Recognition of a cupin domain by an antibody Fv

A surface that mixes carboxylates and histidines with phenylalanine rings asks two things of a binder: it must cover the nonpolar groups, and it must find partners for any polar groups it takes out of water. Such a site, built largely of loops, lay on the target studied here, a cupin type-2 domain-containing protein from Eubacteriales.

Target sequence: MEIVNFLRQPAQIESVHGGEGLCRNCRVLGPESFDTPVRFLYYTVLPSGASFGEHTHGDDNEVYLVLEGSGLYSMNGEAASVEAGDVLINKPFAFHFLKNTGDSEMRVLVFEVYNR

Starting Fv: VH: QVQLPESGPRLVKPSETLSLTCSVSGESINSPNKYWTWIRQHPGKGLEWIGNIISIGYANYSPSLKTRLTISIDTSKNQFYLRLNSATAADTAVYYCARLGLVRISDDHETLAMNVWGQGTTVTVSS VL: DIVMTQSPLSLPVTPGEPASISCRSSQSLEVSPGYAQVDWYLQKPGQSPQLLIYLLSNRFSGVPDRFSGSGSGTYFTLKISRVEAEDVGVYYCMQALEAPLTFGQGTKVEIK

Predicted structure:
């Protein structure tokens, strides 16, 4: 049985994909924790104005679960406002970014699944 | 059929603002799945990505130019723009606009690549 | 920023012979098995750059099949199986993984 509390895990304070500001970026689980093609699970806290920089991935889906806060999300140049409770799906090979446009912290769970 | 002519002054004096326009024809600049890009090429040198913009006005900038650089978009005119403040001789280059647009990987997969380029416009920064 | 380093910078060729250009990145561009975020461009004399190869090995529409891209991790190669006179120009690799997008220095291919 593996139980991990992501609120109690150590985090790196770093720029995420060359984005604005510094985020608290916590790698909660890696591929070693999964028997299926899940690459990782991250918990990331974006201060006001911070962002995940514009970037792309491979043959996978990446999912952002917005736990708290609000922001601007883009996938392949199509943008939308997002808020707590939103689930954002980054399609294979899509360029994307996420920016905290609110006045408080934005809290996001991130996981990624290979297509194999 | 998509074309990206660049326009603007060929000569800019030092300390002045370098301003260029990219006029998009053959598609709407507000169409999905596009990044509108500025690239430059110094005399006898390679290509340098300057920045891009998406239709809602969110721009990405080269870190080396970010403090002097503004990229903007006007969807009603089907144009996007480059402004580079405090020009110096080091900004002398051919400036290209380019479109990062859809390319296919497989029947069900696609990505973006710079598949359309303007003809380029030469800007000289000199007294 | 991801640095892209091309080799060679000058490549004299004889028509009908193969040519090979390499590109090395300062960090891995591999995004999935068989996929890396490296694109290749050709700038023919007096022309704007044109897309040849995207996402490691995908030929853009209209690009002849004598052009191929390969590699993994941080090392990538563009090959021309039989060089033709129209293939002269400067070839650039570019990383498309994250902004700022960055190019190699270019490889000038010319007939010797």
């Amino acid at each position: 049985m593996e139980i991990v509390n992501f609120l109690r895990q150590p985090a790196q304070i770093e720029s995420v994909h060359g984005g604005e500001g510094l985020c608290r970026n916590c790698r909660v689980l890696g591929p070693e924790s999964f028997d299926t093609p899940v690459r990782f699970l991250y918990y990331t806290v974006l201060p006001s104005g911070a962002s995940f920089g514009e970037h792309t991935h491979g043959d996978d889906n990446e999912v952002y679960l917005v736990l708290e806060g609000s922001g601007l999300y883009s996938m392949n140049g199509e943008a939308a406002s997002v808020e707590a409770g939103d689930v954002l799906i980054n399609k294979p090979f899509a360029f994307h970014f996420l920016k905290n446009t609110g006045d408080s912290e934005m809290r996001v769970l991130v996981f990624e699944v290979y297509n194999r | 059929q998509v074309q990206l002519p660049e326009s603007g002054p060929r000569l800019v004096k030092p300390s002045e603002t370098l301003s260029l326009t990219c006029s998009v024809s053959g598609e709407s600049i507000n169409s999905p799945n596009k990044y509108w890009t500025w690239i430059r090429q110094h005399p006898g040198k390679g290509l340098e990505w300057i920045g891009n913009i998406i239709s809602i006005g969110y721009a990405n900038y080269s870190p080396s130019l970010k403090t002097r650089l503004t990229i903007s978009i006007d969807t009603s005119k089907n144009q996007f723009y480059l402004r580079l403040n405090s020009a110096t001789a080091a900004d002398t280059a051919v400036y290209y606009c380019a479109r990062l647009g859809l390319v296919r990987i497989s029947d069900d997969h696609e990505t973006l690549a710079m598949n359309v380029w303007g003809q380029g416009t030469t800007v000289t920064v000199s007294s | 920023d991801i640095v892209m380093t091309q080799s060679p910078l000058s490549l004299p060729v004889t028509p009908g012979e193969p040519a090979s250009i390499s590109c090395r990145s300062s960090q891995s561009l591999e995004v999935s098995p068989g996929y890396a975020q490296v694109d290749w461009y050709l700038q023919k004399p007096g022309q704007s750059p044109q897309l040849l190869i995207y996402l490691l090995s995908n030929r853009f529409s209209g690009v002849p099949d004598r052009f191929s891209g390969s590699g993994s991790g941080t090392y990538f190669t563009l090959k021309i199986s039989r060089v033709e006179a129209e293939d002269v120009g400067v070839y650039y690799c570019m990383q498309a993984l994250e902004a700022p997008l960055t190019f190699g220095q270019g490889t000038k291919v010319e007939i010797k």

All structures were computed, and every effect came from a model's assessment of the interface rather than from measurement. The prefixes H: and L: mark the antibody's heavy and light chains, each numbered sequentially, and residues without a prefix belong to the target. Each variant was built on and compared with the template, the best design up to that point.

The first variant combined H:Asn33 to Ser with L:Glu98 to Asp, and was predicted to associate far less readily than the template. In CDR-H1, H:Asn33 had shared a backbone hydrogen bond with Asn76, while L:Glu98 in CDR-L3 had rested against His55. Both side chains became shorter, but the complex could not be modelled reliably enough to show what followed.

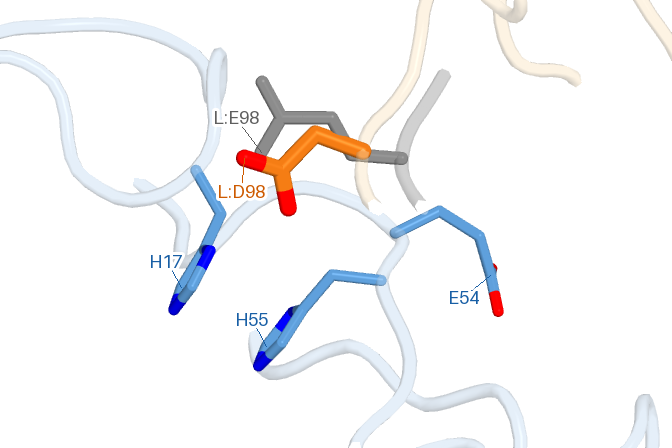
L:Glu98 to Asp beside His17, Glu54 and His55, with the old side chain gray, the new one orange and target residues blue. In every panel, a dashed line is a polar contact in that particular model; a bond that most other predictions lack is treated as absent in the text.

Our model estimated that H:Ile56 to Glu, in CDR-H2, left binding about the same. Isoleucine had touched Leu72 and Ala79, whereas glutamate kept only Ala79, and nearby H:Ile54 lost contact with Phe97. Tolerance of a charge suggested a partly exposed position. The replacement was not retained.

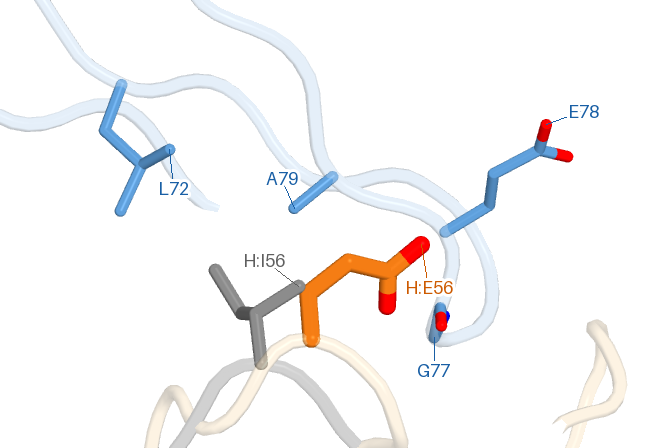
H:Ile56 to Glu near Leu72, Gly77, Glu78 and Ala79.

Predicted binding by the H:Tyr58 to Asp variant trailed far behind that of the template. This CDR-H2 tyrosine had lain across the strand residues Leu72, Phe97 and Lys99. No dependable structure emerged for the variant, but a short carboxylate was presumably a poor substitute for a broad ring on that largely nonpolar patch.

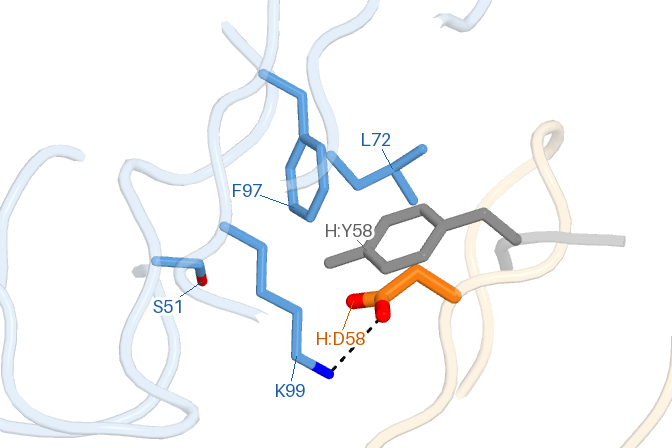
H:Tyr58 to Asp near Leu72, Phe97 and Lys99.

In the calculations, H:Leu100 to Tyr appeared to be neutral. The CDR-H3 leucine had made no consistent contact, and the larger tyrosine reached Phe95. The added aromatic contact brought no clear advantage, so leucine stayed.

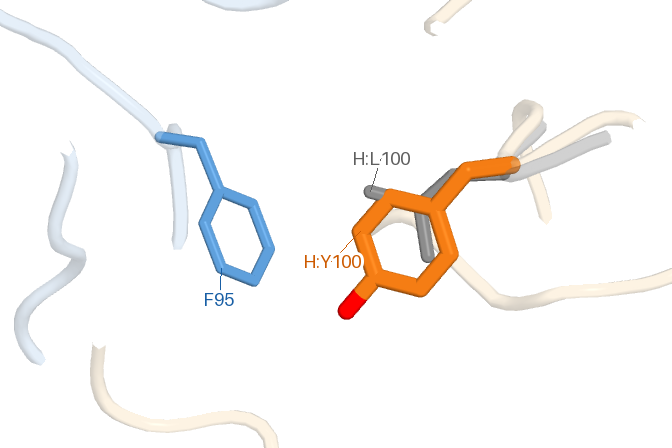
H:Leu100 to Tyr beside Phe95.

A variant carrying L:Glu98 to Asp alone was predicted to associate less readily than the template. Aspartate exchanged the packing against His55 for a hydrogen bond to His17, and H:Tyr35 lost its bond to the Gly77 backbone. Since the charge was conserved, glutamate's extra reach probably mattered. The larger loss in the first variant suggested that the H:Asn33 replacement had added a cost.

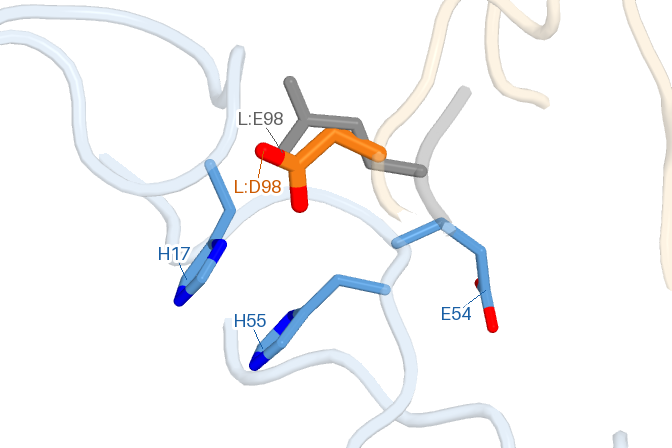
L:Glu98 to Asp with His17, Glu54 and His55.

The model estimated that H:Ser55 to Gly hardly changed binding. This CDR-H2 serine had only grazed Gly77, and glycine made no lasting contact, so there was apparently little to lose. The template stood.

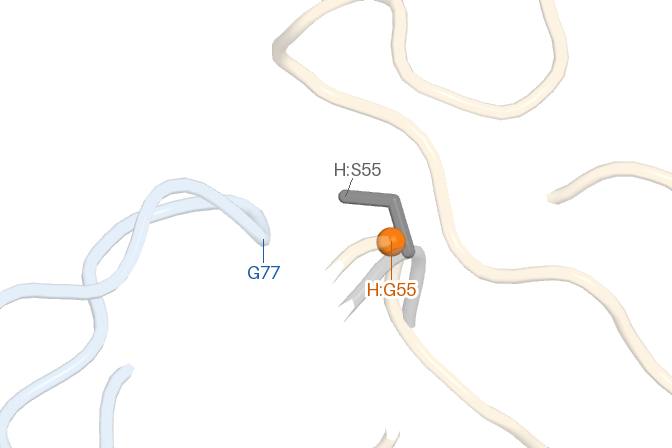
H:Ser55 to Gly beside Gly77.

With H:Tyr35 to Arg, H:Tyr58 to Ser and L:Ser32 to Thr, predicted binding fell far short of the template's. H:Tyr35 in CDR-H1 had nestled among Glu54, Asn76, Gly77 and Phe95, hydrogen bonding to Glu54 and the Gly77 backbone. H:Tyr58 had covered the strand patch, and L:Ser32 in CDR-L1 had bonded to the Asp59 backbone. Removing two rings was a plausible cause, though the variant's position on the target was uncertain.

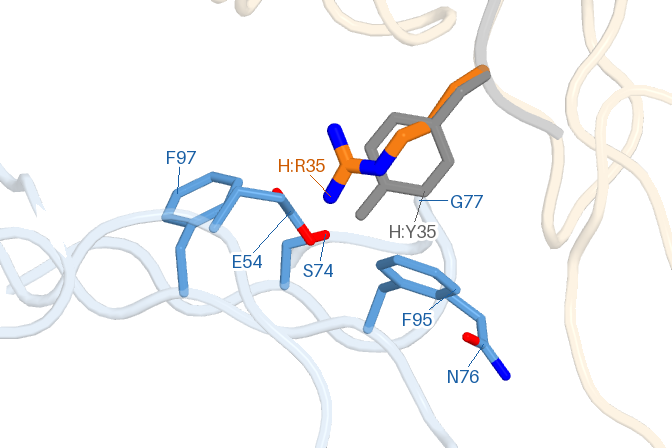
H:Tyr35 to Arg, laid onto the template's pose, near Glu54, Asn76, Gly77 and Phe95.

Together, H:Tyr35 to Lys, H:Thr111 to Val and H:Leu112 to Ser appeared to compromise computed binding. In CDR-H3, H:Thr111 had hydrogen bonded to the Phe93 backbone, and H:Leu112 had leaned on Asn76 and Phe95. The new contacts could not be established. Lysine might have paired with Glu54, but any such benefit apparently failed to offset the loss of a ring, a hydroxyl and a branched hydrocarbon.

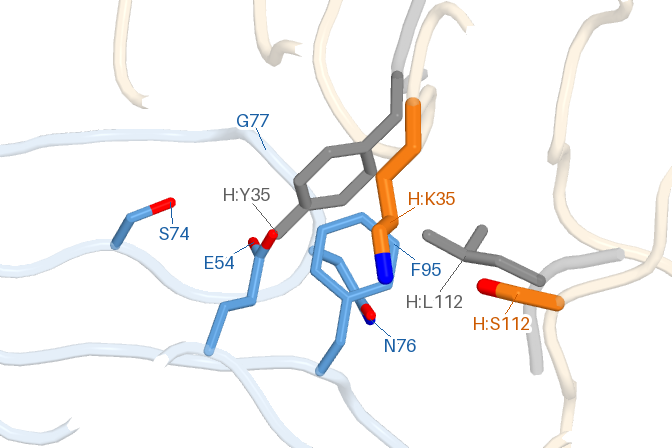
H:Tyr35 to Lys and H:Leu112 to Ser near Glu54, Asn76, Gly77 and Phe95.

The variant bearing H:Tyr58 to Arg, L:Val31 to Lys and L:Glu98 to Met was expected to associate far less readily. The original residues had met the strand patch, the His57 and Gly58 loop segment, and His55, respectively. No trustworthy arrangement was found, although two of these positions had already been sensitive to single replacements.

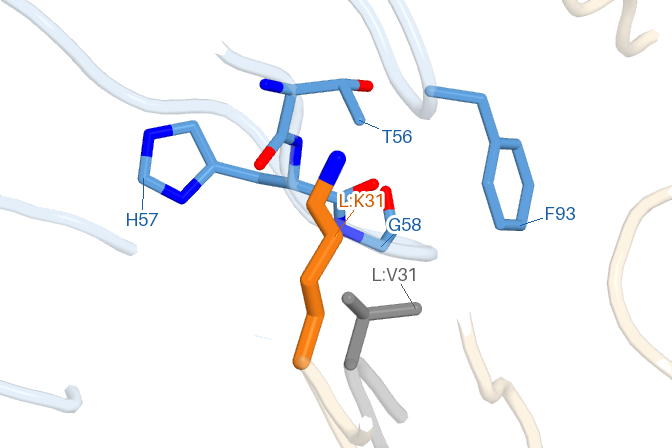
L:Val31 to Lys, laid onto the template's pose, near Thr56, His57, Gly58 and Phe93.

Our model estimated that H:Leu112 to Tyr, L:Val31 to Ser and L:Glu98 to Ala greatly diminished binding. The set added bulk where leucine had met Asn76 and Phe95, and trimmed side chains that had met His55, His57 and Gly58. Crowding and lost packing were both possible, but the modelled complex was too uncertain to distinguish them.

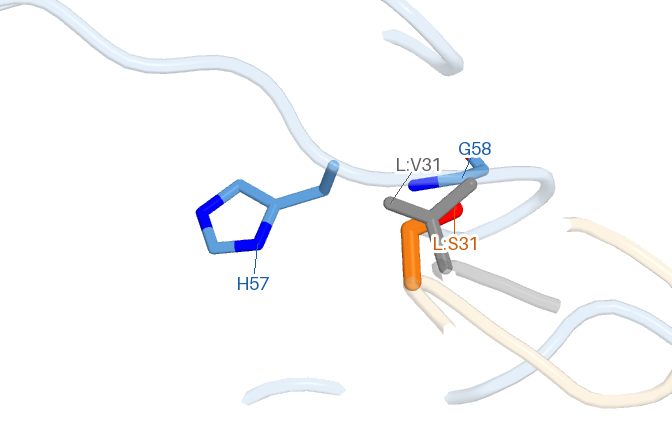
L:Val31 to Ser beside His57 and Gly58.

Predicted binding by the L:Ala96 to Lys variant surpassed that of the template. The CDR-L3 alanine had scarcely reached Thr56 and Phe95. Lysine packed against Phe95, and L:Gln37 gained a hydrogen bond to the His57 backbone. Lysine's methylene chain may have supplied nonpolar surface that a methyl group could not. This variant became the template.

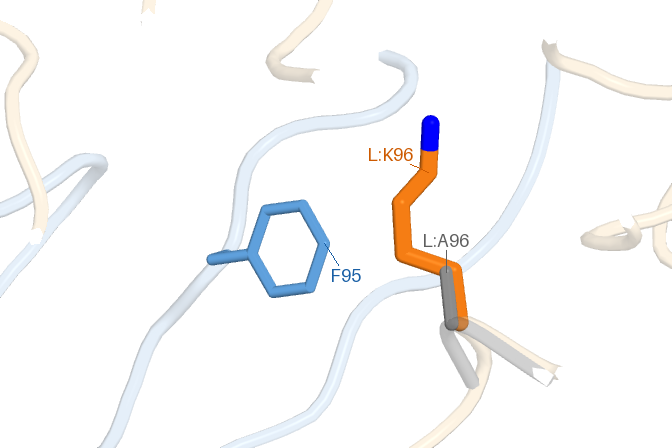
L:Ala96 to Lys beside Phe95.

L:Leu55 to Ile, in CDR-L2, appeared neutral in the calculations. Both isomers lay against Phe93. Elsewhere, H:His109 gained a hydrogen bond to Asp59, H:Thr111 packed against Phe93, and L:Ser32 reached Tyr114. These additions did not translate into a clear gain, and leucine was kept.

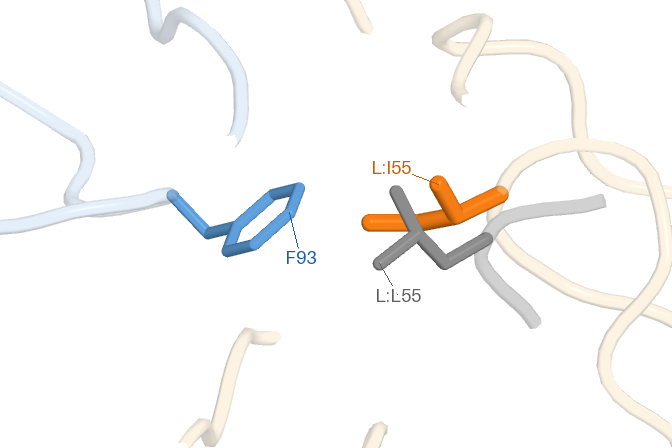
L:Leu55 to Ile beside Phe93.

The variant pairing H:Leu112 to Ser with L:Tyr35 to Arg was predicted to associate less readily than the template. Serine still touched Phe95 but no longer Asn76. Arginine kept the CDR-L1 tyrosine's contact with Phe93, while L:Ser32 lost both its hydrogen bond and its packing with Asp59. Poorer coverage of these loops was a likely cause, and either replacement could have been responsible.

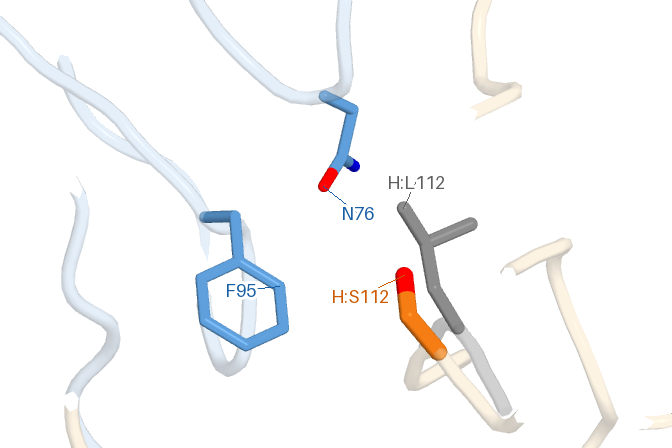
H:Leu112 to Ser near Asn76 and Phe95.

The model estimated that H:Ile105 to Ser, H:Leu112 to Tyr and L:Tyr35 to Arg sharply diminished binding. H:Ile105 in CDR-H3 and L:Tyr35 had both contacted Phe93, and H:Leu112 had met Asn76 and Phe95. More polar neighbours may have suited Phe93 poorly, but there was no reliable structure to confirm this.

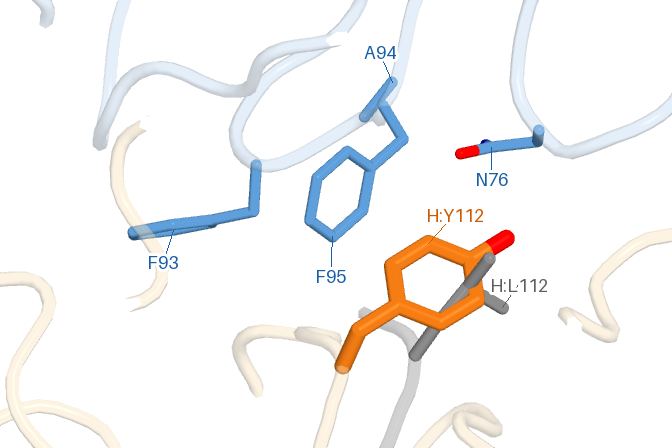
H:Leu112 to Tyr near Asn76, Phe93, Ala94 and Phe95.

With H:Tyr58 to Phe and H:His109 to Leu, predicted binding resembled that of the template. Phenylalanine preserved the contact with Phe97, although H:Ile54 lost its own. The CDR-H3 leucine kept histidine's contact with Pro92 and added Phe93. Set beside the aspartate result, this suggested that the ring of H:Tyr58 mattered more than its hydroxyl. Neither replacement was adopted.

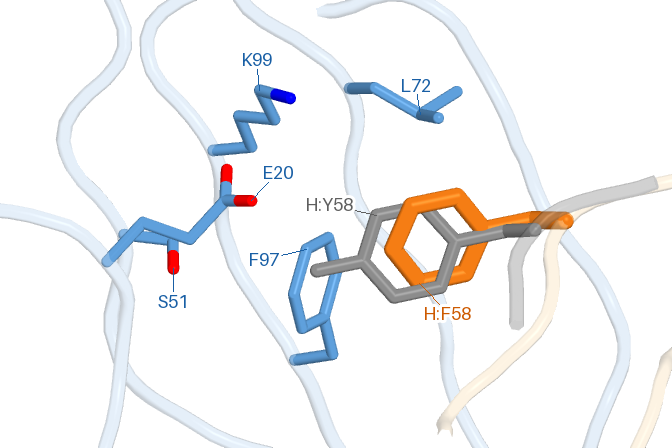
H:Tyr58 to Phe near Leu72, Phe97 and Lys99.

H:Asn60 to Thr with L:Val31 to Gln appeared to boost computed binding. The CDR-H2 asparagine had only brushed Glu54, and threonine made no steady contact. Glutamine in CDR-L1 kept valine's contact with His57 but gave up Gly58. The contacts did not explain the gain. Both replacements passed into the template.

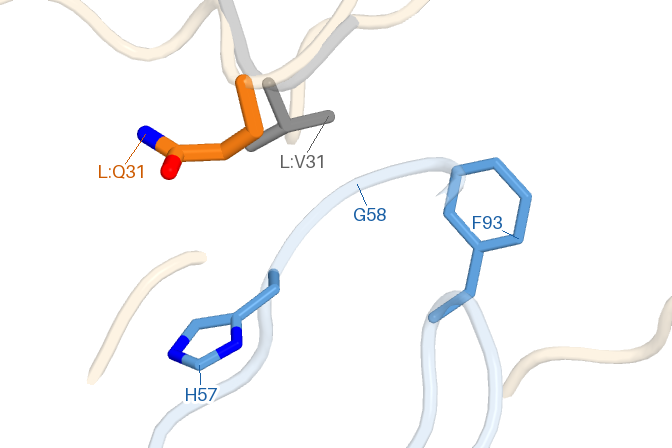
L:Val31 to Gln near His57, Gly58 and Phe93.

The variant with H:Asn52 to His, H:Ile105 to Phe and L:Ala99 to Ser was predicted to associate more readily than the template. In CDR-H2, where asparagine had made no regular contact, histidine packed against Glu54 and hydrogen bonded to it. The CDR-L3 serine kept alanine's backbone bond to Glu54 and added another hydrogen bond to that residue, while phenylalanine took over the packing against Phe93. H:Tyr35 released Glu54 and bonded to the Phe95 backbone, H:Asn33 gained a bond to the Asn76 backbone, H:Pro32 met Glu78, and H:Ile54 left Phe97. Better pairing of the Glu54 carboxylate and contact between the rings may both have helped, and all three replacements were kept.

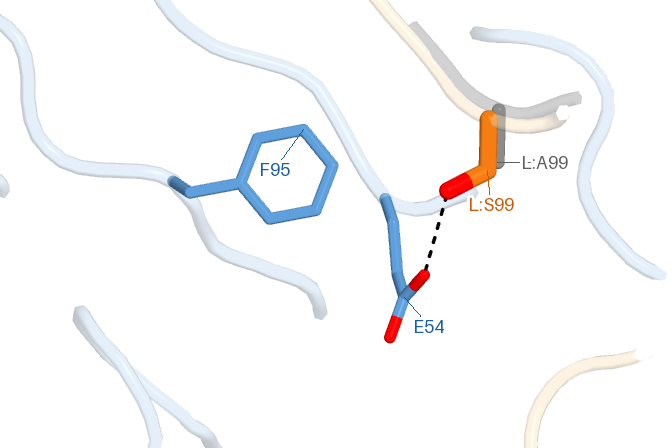
L:Ala99 to Ser near Glu54 and Phe95.

This last variant was the best overall, with a confidently modelled interface and predicted binding far better than that of the starting Fv. It carried H:Asn52 to His, H:Asn60 to Thr, H:Ile105 to Phe, L:Val31 to Gln, L:Ala96 to Lys and L:Ala99 to Ser.

Final Fv: VH: QVQLPESGPRLVKPSETLSLTCSVSGESINSPNKYWTWIRQHPGKGLEWIGHIISIGYATYSPSLKTRLTISIDTSKNQFYLRLNSATAADTAVYYCARLGLVRFSDDHETLAMNVWGQGTTVTVSS VL: DIVMTQSPLSLPVTPGEPASISCRSSQSLEQSPGYAQVDWYLQKPGQSPQLLIYLLSNRFSGVPDRFSGSGSGTYFTLKISRVEAEDVGVYYCMQKLESPLTFGQGTKVEIK

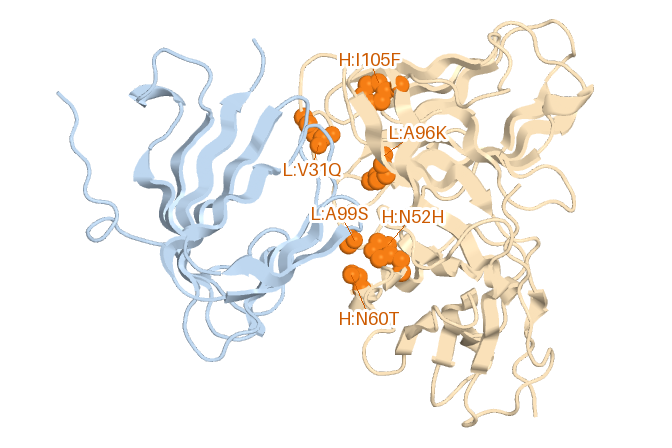
The whole final complex, with the target pale blue, the binder pale orange and side chains that differ from the start as orange spheres.

The predictions favored a binder that offered hydrogen-bond donors to Glu54, as H:His52, H:Thr60 and L:Ser99 did in the final model, and nonpolar surface to the phenylalanines. That meant a ring at H:58 over Phe97, H:Tyr35 and H:Leu112 against Asn76 and Phe95, and H:Phe105, L:Tyr35 and leucine or isoleucine at L:55 around Phe93. Backbone hydrogen bonds to Glu54, Thr56 and Asn76 supported this arrangement. Glutamate was preferred to aspartate at L:98, and lysine to alanine at L:96, although that lysine was not among the final model's steady contacts.

The clearest things to avoid were aspartate at H:58 or at L:98. Sets that put a basic residue in place of H:Tyr35 or L:Tyr35, or serine or tyrosine in place of H:Leu112, were also disfavored, though none of those replacements was tested alone.